# Mutational analysis of a minibinder against an AcrR-family regulator

The binder covered a surface of short helices and connecting loops near the N-terminus of an AcrR-family DNA-binding transcriptional regulator from Pseudonocardiaceae. This patch combined aromatic and proline rings with positively charged and polar side chains. All structures and outcomes described here were computed, and real binding may differ.

Target sequence: MGYHLRDVVGRAIEVLDEYGLESLTMRRLAAELGLQPSALYHHVPNKQTLLAAIADEILRRGRRERRAADWDRRAVEVCANLRDAMLAYRDGADVVITAYTFGLGASEPAGELREALREGGLSGNVAEVGTRALLHLTFGYTAEEQAALQAAGAGAIDWEPAGGGDFEAGIELLLDGLRSKVHR

Starting 65-residue minibinder: MKKNLTREEAIEILNEEFKEDGVDVDLIFSGPPEDGKSALKKVVESQGGLSPEAQEAYEFLMEEN

Predicted starting complex, target first:
């Protein structure tokens, strides 16, 4: 049976969203697809490659057209889109952060942030540090948020969302710092 | 004295080599042997190299009839 990589990744996201990351194994995925395991390994030779492909697909599904004209509003937009994409699927933050951290994929938001900062006149080390700061805040906030949402949904903790205001405020604090560097 | 690997030993060596990569060599060889060899080759090509012990285990499995 001929499967394309997109079919493999699409099914993997369904397994991720329904059962969580710990249940997403090569054995389970092969069974879910009706594939011989060797055929699956031809598409994705290891779980790291699978996770990278899942992370990229999560980000692709969350992609939105740019609406912000200004570089700093674009940075907010990229961070908000990234947060939303990671929250869309169970354990999605863990998958995206892992893929990015190990250099396996999920690099599009970092590229978009870097481009926005350079449009704003930031360059060199300031643009790179600013990109990492915005990305790390988004990763950390979203990972914590997702963990709390999933725990609350399971009845393990009493937790109510703060509405996302702290996320936006944190991004704005970072942008205040970056804006100050544009005039220097 | 010659050292001989068994199939089970070669699989165990490779499973240990790939433990952090989520590769299950038993699973790779659960179907036809030639399909397993083809898949294992793909897996090994995705690596940055094998330890000497893992290289011997790989060659053993690739030469097995």
């Amino acid at each position: 049976m001929g499967y394309h990589l997109r079919d493999v990744v699409g099914r993997a996201i369904e397994v991720l969203d329904e059962y969580g990351l710990e249940s997403l194994t090569m054995r389970r995925l092969a069974a879910e697809l009706g594939l011989q395991p060797s055929a699956l390994y031809h598409h994705v030779p290891n779980k790291q490659t699978l996770l990278a492909a899942i992370a990229d697909e999560i980000l692709r599904r969350g992609r939105r057209e740019r609406r912000a004209a200004d570089w700093d509003r674009r940075a907010v937009e990229v961070c908000a889109n990234l947060r939303d994409a990671m929250l869309a699927y169970r354990d999605g933050a863990d998958v995206v952060i892992t893929a990015y951290t190990f250099g396996l994929g999920a690099s599009e938001p970092a590229g978009e942030l870097r481009e926005a900062l350079r449009e704003g006149g930031l360059s060199g080390n300031v643009a790179e540090v600013g990109t990492r700061a915005l990305l790390h805040l988004t990763f950390g906030y979203t990972a914590e948020e997702q963990a709390a949402l999933q725990a609350a949904g399971a009845g393990a903790i009493d937790w109510e969302p703060a509405g996302g205001g702290d996320f936006e405020a944190g991004i704005e604090l970072l942008l205040d710092g970056l804006r100050s560097k544009v005039h220097r | 004295m010659k050292k001989n690997l068994t199939r089970e030993e070669a699989i165990e060596i490779l499973n240990e080599e790939f433990k952090e990569d989520g590769v299950d060599v038993d699973l790779i060889f659960s179907g036809p042997p030639e399909d397993g060899k083809s898949a294992l080759k793909k897996v090994v090509e995705s690596q940055g190299g094998l330890s000497p012990e893992a290289q011997e285990a790989y060659e053993f499995l690739m030469e097995e009839n």

In the starting design, the first lead, binder V23, L27, I28 and V43 packed around target Y41. Binder D24 formed a salt bridge with target R27 and a backbone hydrogen bond to target Y41. All mutations below refer to the binder.

## S38T

Following S38T, the binder was predicted to hold the target less tightly. The serine, in binder helix 3, had hydrogen-bonded to target H42, whereas the mutant could not be placed reliably. Threonine retains the hydroxyl, so its branching, which helices accommodate poorly, may have been responsible.

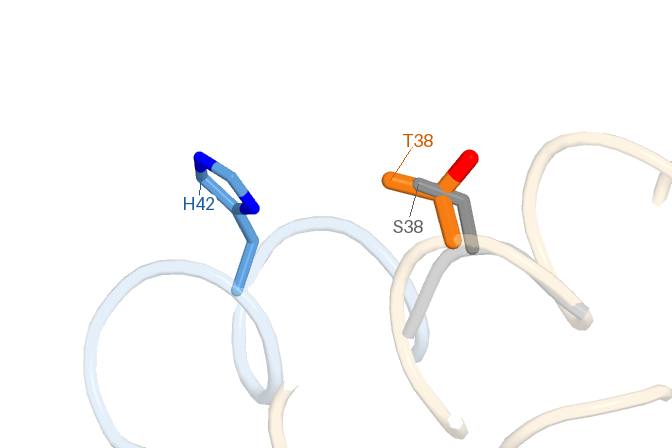
S38T beside target H42, with the old side chain gray, the new one orange and target residues blue. Dashes in these pictures mark polar contacts in a single prediction; a bond that most other predictions lack is treated as absent in the text.

## D21Q/D24K/K42E

The D21Q/D24K/K42E mutant was expected to bind more weakly than the current lead. No dependable binding mode emerged. Lysine at binder loop position 24 replaced the salt bridge to target R27 with potential repulsion, a plausible cause, although the accompanying mutations were not separated from it.

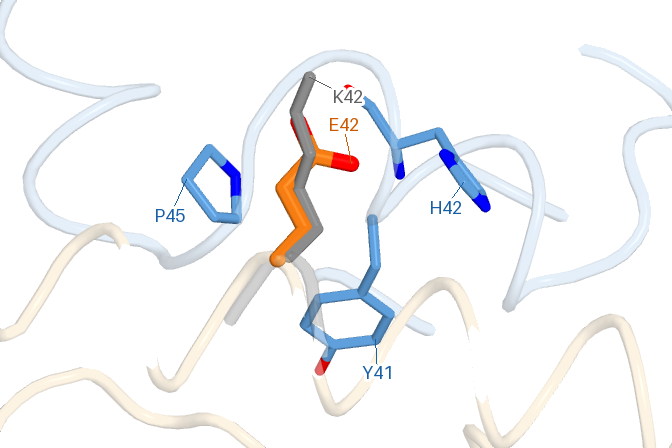
K42E with target Y41, H42 and P45, overlaid on the earlier pose.

## I28M/G31V/A39V

Given I28M/G31V/A39V, the mutant was expected to fall short of the current lead. Binder I28, in helix 2, had packed against target Y41, and binder A39 against target S38. Reshaping these contacts or stiffening the glycine-containing loop could explain why the model found no convincing complex.

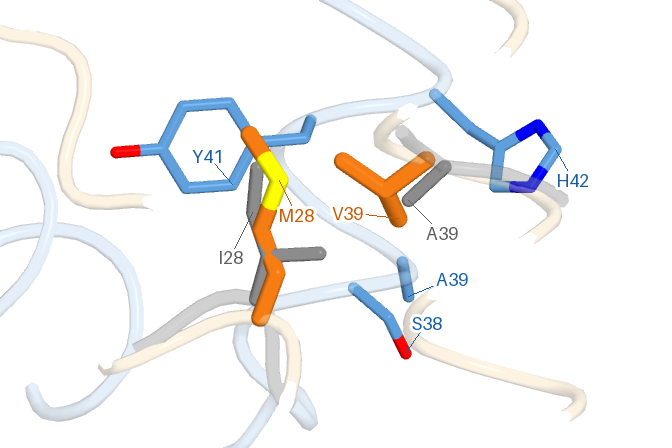
A39V and I28M near target S38, Y41 and H42, overlaid on the earlier pose.

## D21M/D24K/I28K

Against D21M/D24K/I28K, the current lead remained the better predicted binder. The mutant's placement was uncertain. Lysines replaced both the acid paired with target R27 and a hydrophobic partner of target Y41, probably bringing unwelcome positive charge to this area.

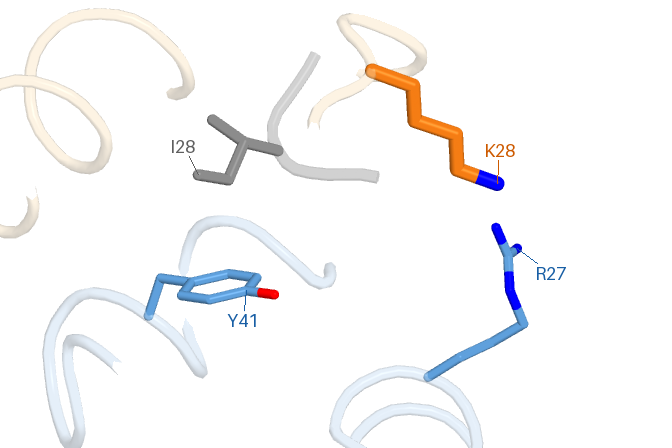
I28K near target R27 and Y41, overlaid on the earlier pose.

## D24G/L27Y/A39E

One would have expected D24G/L27Y/A39E to bind more weakly than the current lead. Glycine removed the salt bridge, tyrosine replaced a leucine nestled among target M26, R27, P37 and Y41, and glutamate added bulk and charge beside target S38. Without a reliable complex, their contributions could not be distinguished.

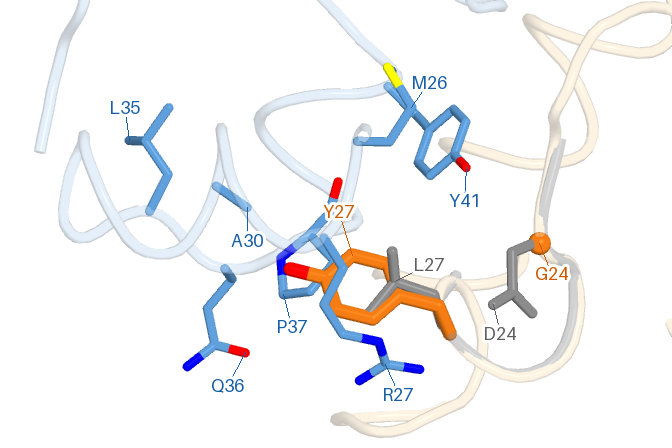
L27Y and D24G near target M26, R27, P37 and Y41, overlaid on the earlier pose.

## E20L/D21L/V43I

Following E20L/D21L/V43I, the modelled complex was about as stable as before. In binder helix 1, L21 packed against target N46, while binder residues 20–22 extended the backbone hydrogen bonding to target K47 and Q48. Binder I43 preserved the valine's contacts, but binder V23 lost its packing on target Y41, as did binder S46 on target P45. Gains and losses may have cancelled, and the mutations were not carried forward.

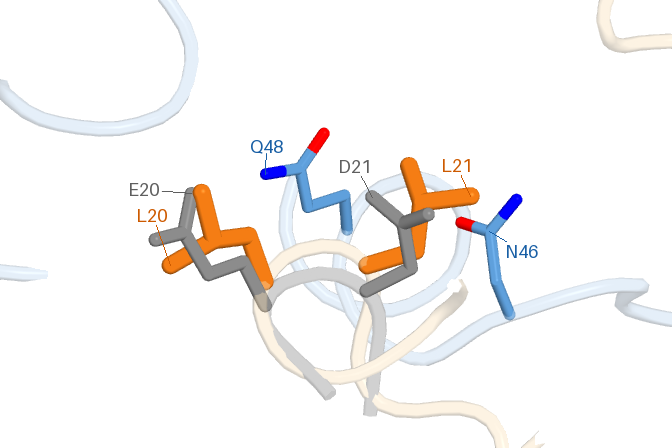
D21L and E20L beside target N46 and Q48.

## E20I/D24I/S30N

With E20I/D24I/S30N, the binder was predicted to associate less tightly. It had no well-defined position on the target. Binder E20 and S30 had only grazed the surface, so suspicion fell on isoleucine's inability to pair with target R27 as binder D24 had.

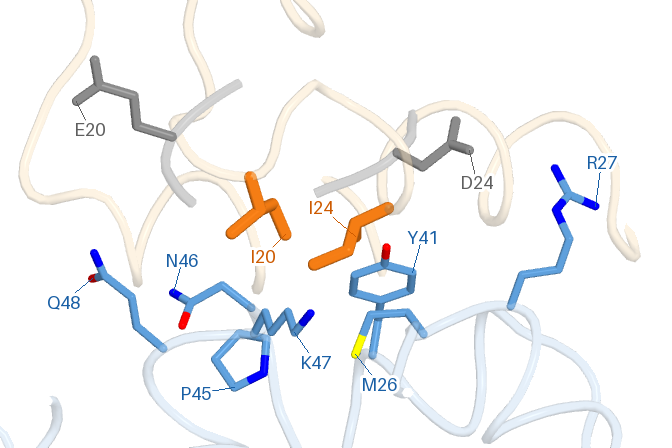
D24I and E20I near target R27, Y41 and Q48, overlaid on the earlier pose.

## V43L

The V43L mutant was expected to bind less well than the current lead. The valine, in binder helix 3, had rested on target Y41 and P45, but leucine yielded no credible complex. Since isoleucine had kept these contacts, shape probably mattered more than hydrophobicity alone.

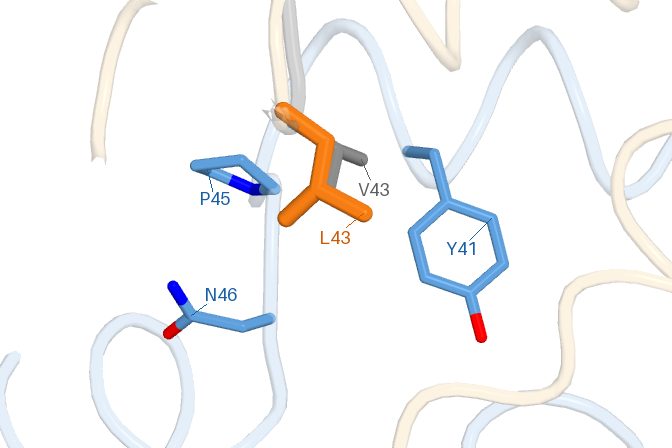
V43L near target Y41, P45 and N46, overlaid on the earlier pose.

## V23A/S30H/K42L

Given V23A/S30H/K42L, predicted binding fell short of the current lead. The model could not settle on an orientation. Alanine offered less surface than valine for packing on target Y41 and N46, a possible explanation because the other mutated residues had been peripheral.

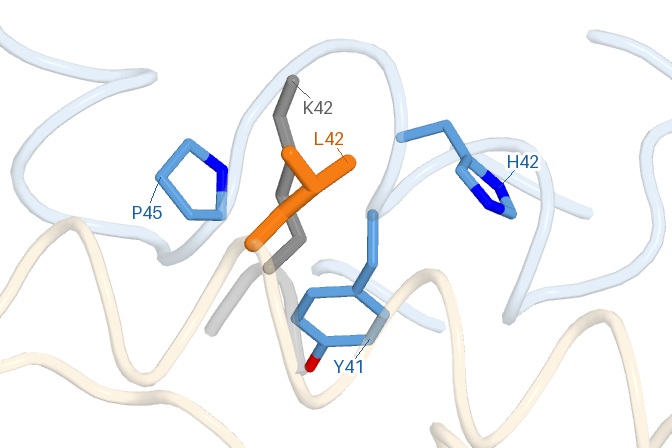
K42L beside target Y41, H42 and P45.

## D24E/L27M/I28M

Compared with D24E/L27M/I28M, the current lead was again the stronger computed binder. Charge and hydrophobicity were conserved, yet no trustworthy arrangement emerged. The longer, more flexible side chains may have fitted poorly around target R27 and Y41.

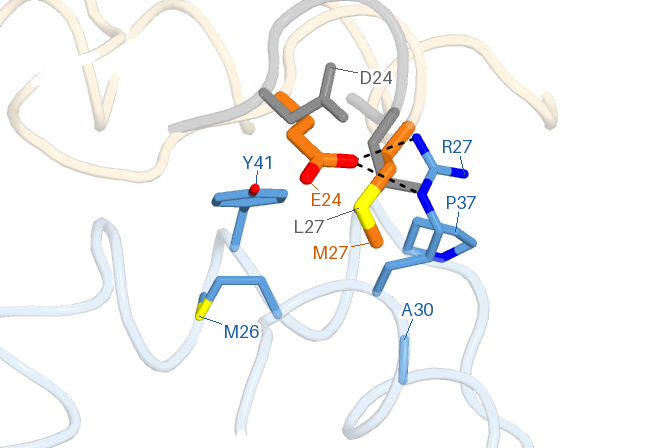
L27M and D24E beside target M26, R27, P37 and Y41.

## D21Q

One would have expected D21Q to bind far more tightly than the current lead, which it replaced. The aspartate had hydrogen-bonded to target K47, backbone to backbone. Glutamine kept that bond, added another to the backbone of target Q48 and packed on target N46. Binder G22 also bonded to the backbone of target K47, although binder L27 lost its packing on target Y41.

A longer, neutral side chain may have helped seat the backbone. However, leucine had made similar contacts in E20L/D21L/V43I without a net gain, so these contacts were not the whole explanation.

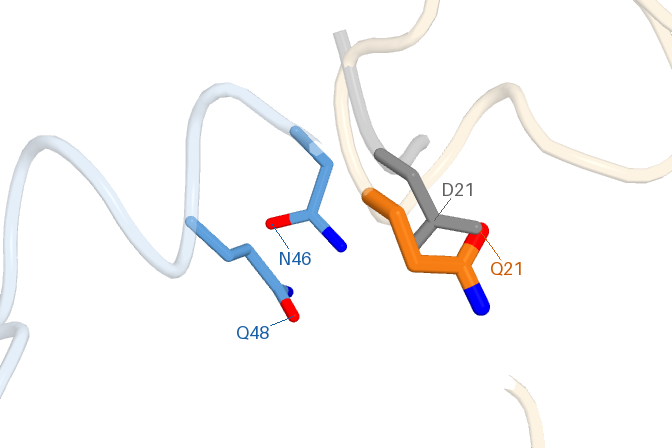
D21Q beside target N46 and Q48.

## L27Y

Following L27Y, the modelled complex was far less stable than that of the current lead. The tyrosine kept the packing on target R27 and P37 but exchanged target M26 for A30. The larger ring may have sat poorly in this background, although so modest a shift hardly accounted for the size of the loss.

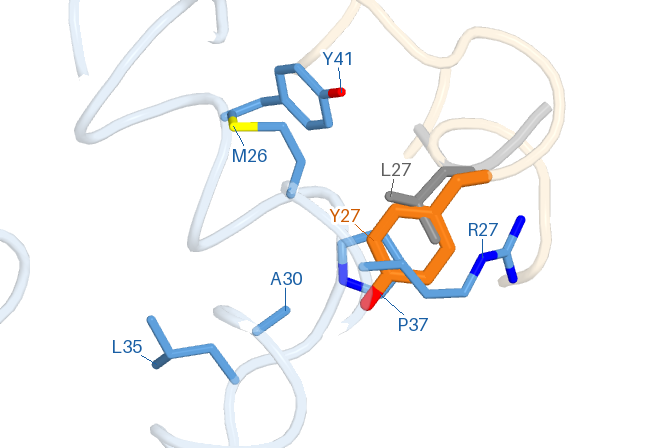
L27Y among target M26, R27, A30, P37 and Y41.

## L27Y/V43P/E56D

With L27Y/V43P/E56D, the binder was predicted to hold the target more tightly, and this mutant became the current lead. Binder Y27 now reached target Y41 as well as R27, A30 and P37, while binder P43 retained the packing on target Y41 and P45. Binder D35 gained packing and hydrogen bonds with target S38, although binder S38 lost its bond to target H42.

The accompanying mutations thus reversed the effect of L27Y alone. Proline, perhaps by adjusting helix 3, was the likelier contributor because binder position 56 made no persistent contact, but it was not tested separately.

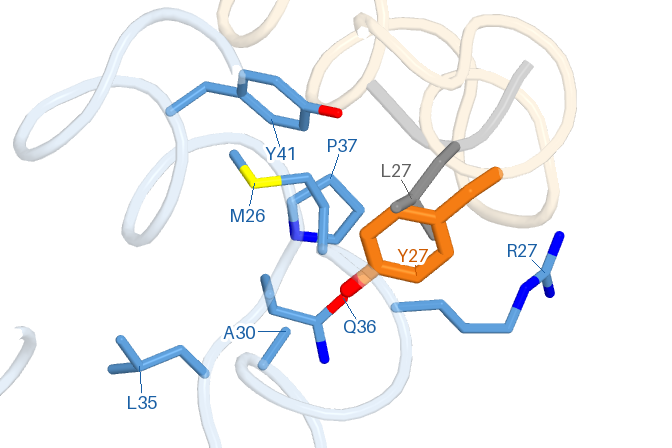
L27Y beside target R27, A30, P37 and Y41.

## I28L/K42R/P43V

The I28L/K42R/P43V mutant was expected to bind far more weakly than the current lead. The replaced residues had packed on target Y41, H42 and P45, and no reliable complex remained. Restoring valine recreated its earlier unfavorable pairing with binder Y27, though the other mutations could also have contributed.

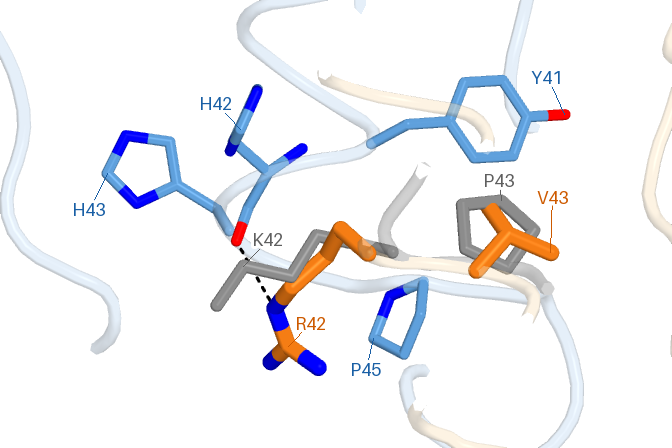
K42R and P43V near target Y41, H42 and P45, overlaid on the earlier pose.

## S38E/Q47H/E64L

Given S38E/Q47H/E64L, the mutant was expected to surpass the current lead, and it was carried forward. Binder E38 packed against target S38, which the shorter serine had only brushed. Its extra reach may have helped, but indirect effects from binder H47 and L64, neither in sustained contact, could not be excluded.

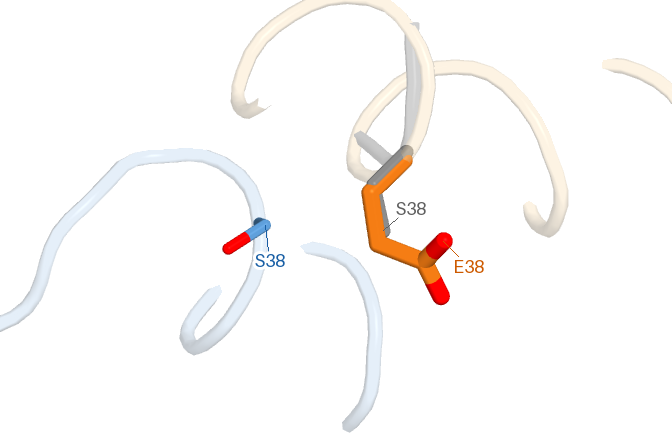
S38E beside target S38.

## V23I/K42M/S46Y

Against V23I/K42M/S46Y, the current lead was by far the better predicted binder. The new side chains kept their predecessors' partners among target Y41, H42, P45 and N46, and binder Q21 even gained a hydrogen bond to target N46. The contacts therefore did not explain the loss.

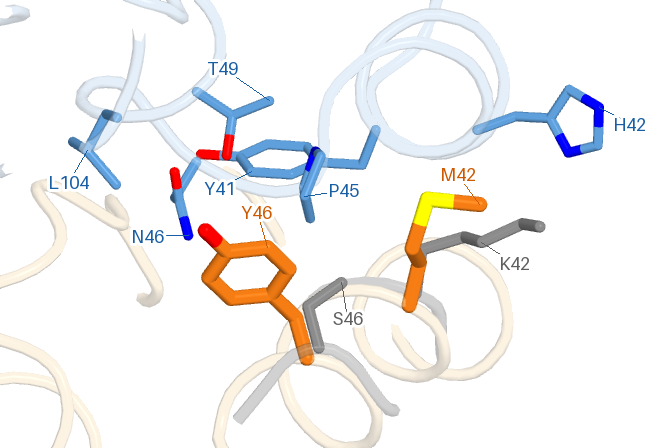
K42M and S46Y near target H42, P45 and N46.

## I28N/P43N/S46R

One would have expected I28N/P43N/S46R to bind far more weakly than the current lead. The mutant could not be confidently positioned. Polar amides replaced nonpolar residues against target Y41 and P45, and a bulky arginine replaced the serine beside that proline, probably disrupting the packing.

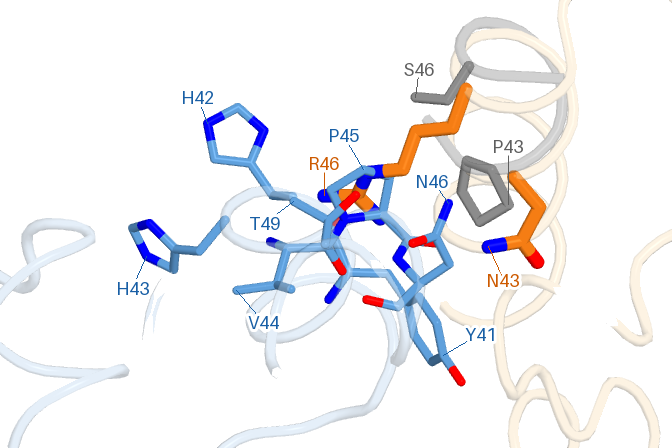
S46R and P43N near target Y41, P45 and N46, overlaid on the earlier pose.

## The final design and the target's preferences

The best design carried D21Q/L27Y/S38E/V43P/Q47H/E56D/E64L. Its interface was modelled with confidence, and its predicted binding far exceeded that of the starting design.

Final sequence: MKKNLTREEAIEILNEEFKEQGVDVDYIFSGPPEDGKEALKKPVESHGGLSPEAQDAYEFLMELN

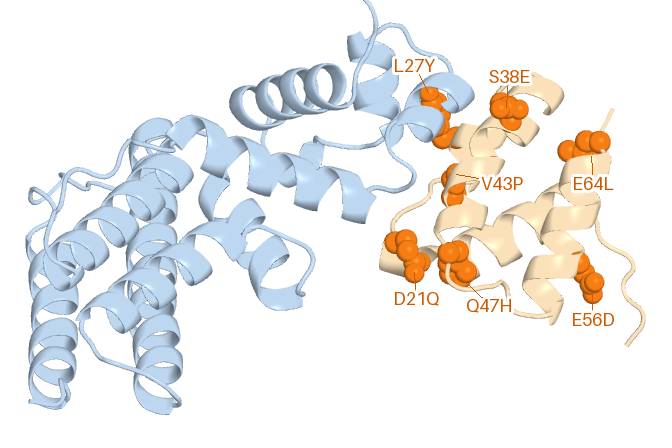
The final complex, with the target pale blue, the binder pale orange and side chains differing from the start as orange spheres.

The predictions favored a close-fitting, largely nonpolar surface around target Y41, P37 and P45, supplied by binder V23, Y27, I28, A39 and P43. Tyrosine at binder position 27 was favored only alongside V43P/E56D. Polar anchors flanked this core: binder Q21 and G22 bonded to the backbone of the target K47–Q48 segment, and binder D24 paired with target R27. Binder D35 and E38 met target S38, while binder K42 and S46 lay against target P45.

The predictions argued against replacing binder D24 or I28, although these were only mutated in combinations. They also disfavored threonine at binder position 38 and leucine at 43 in the starting background, and a conserved charge or hydrophobicity did not guarantee a fit.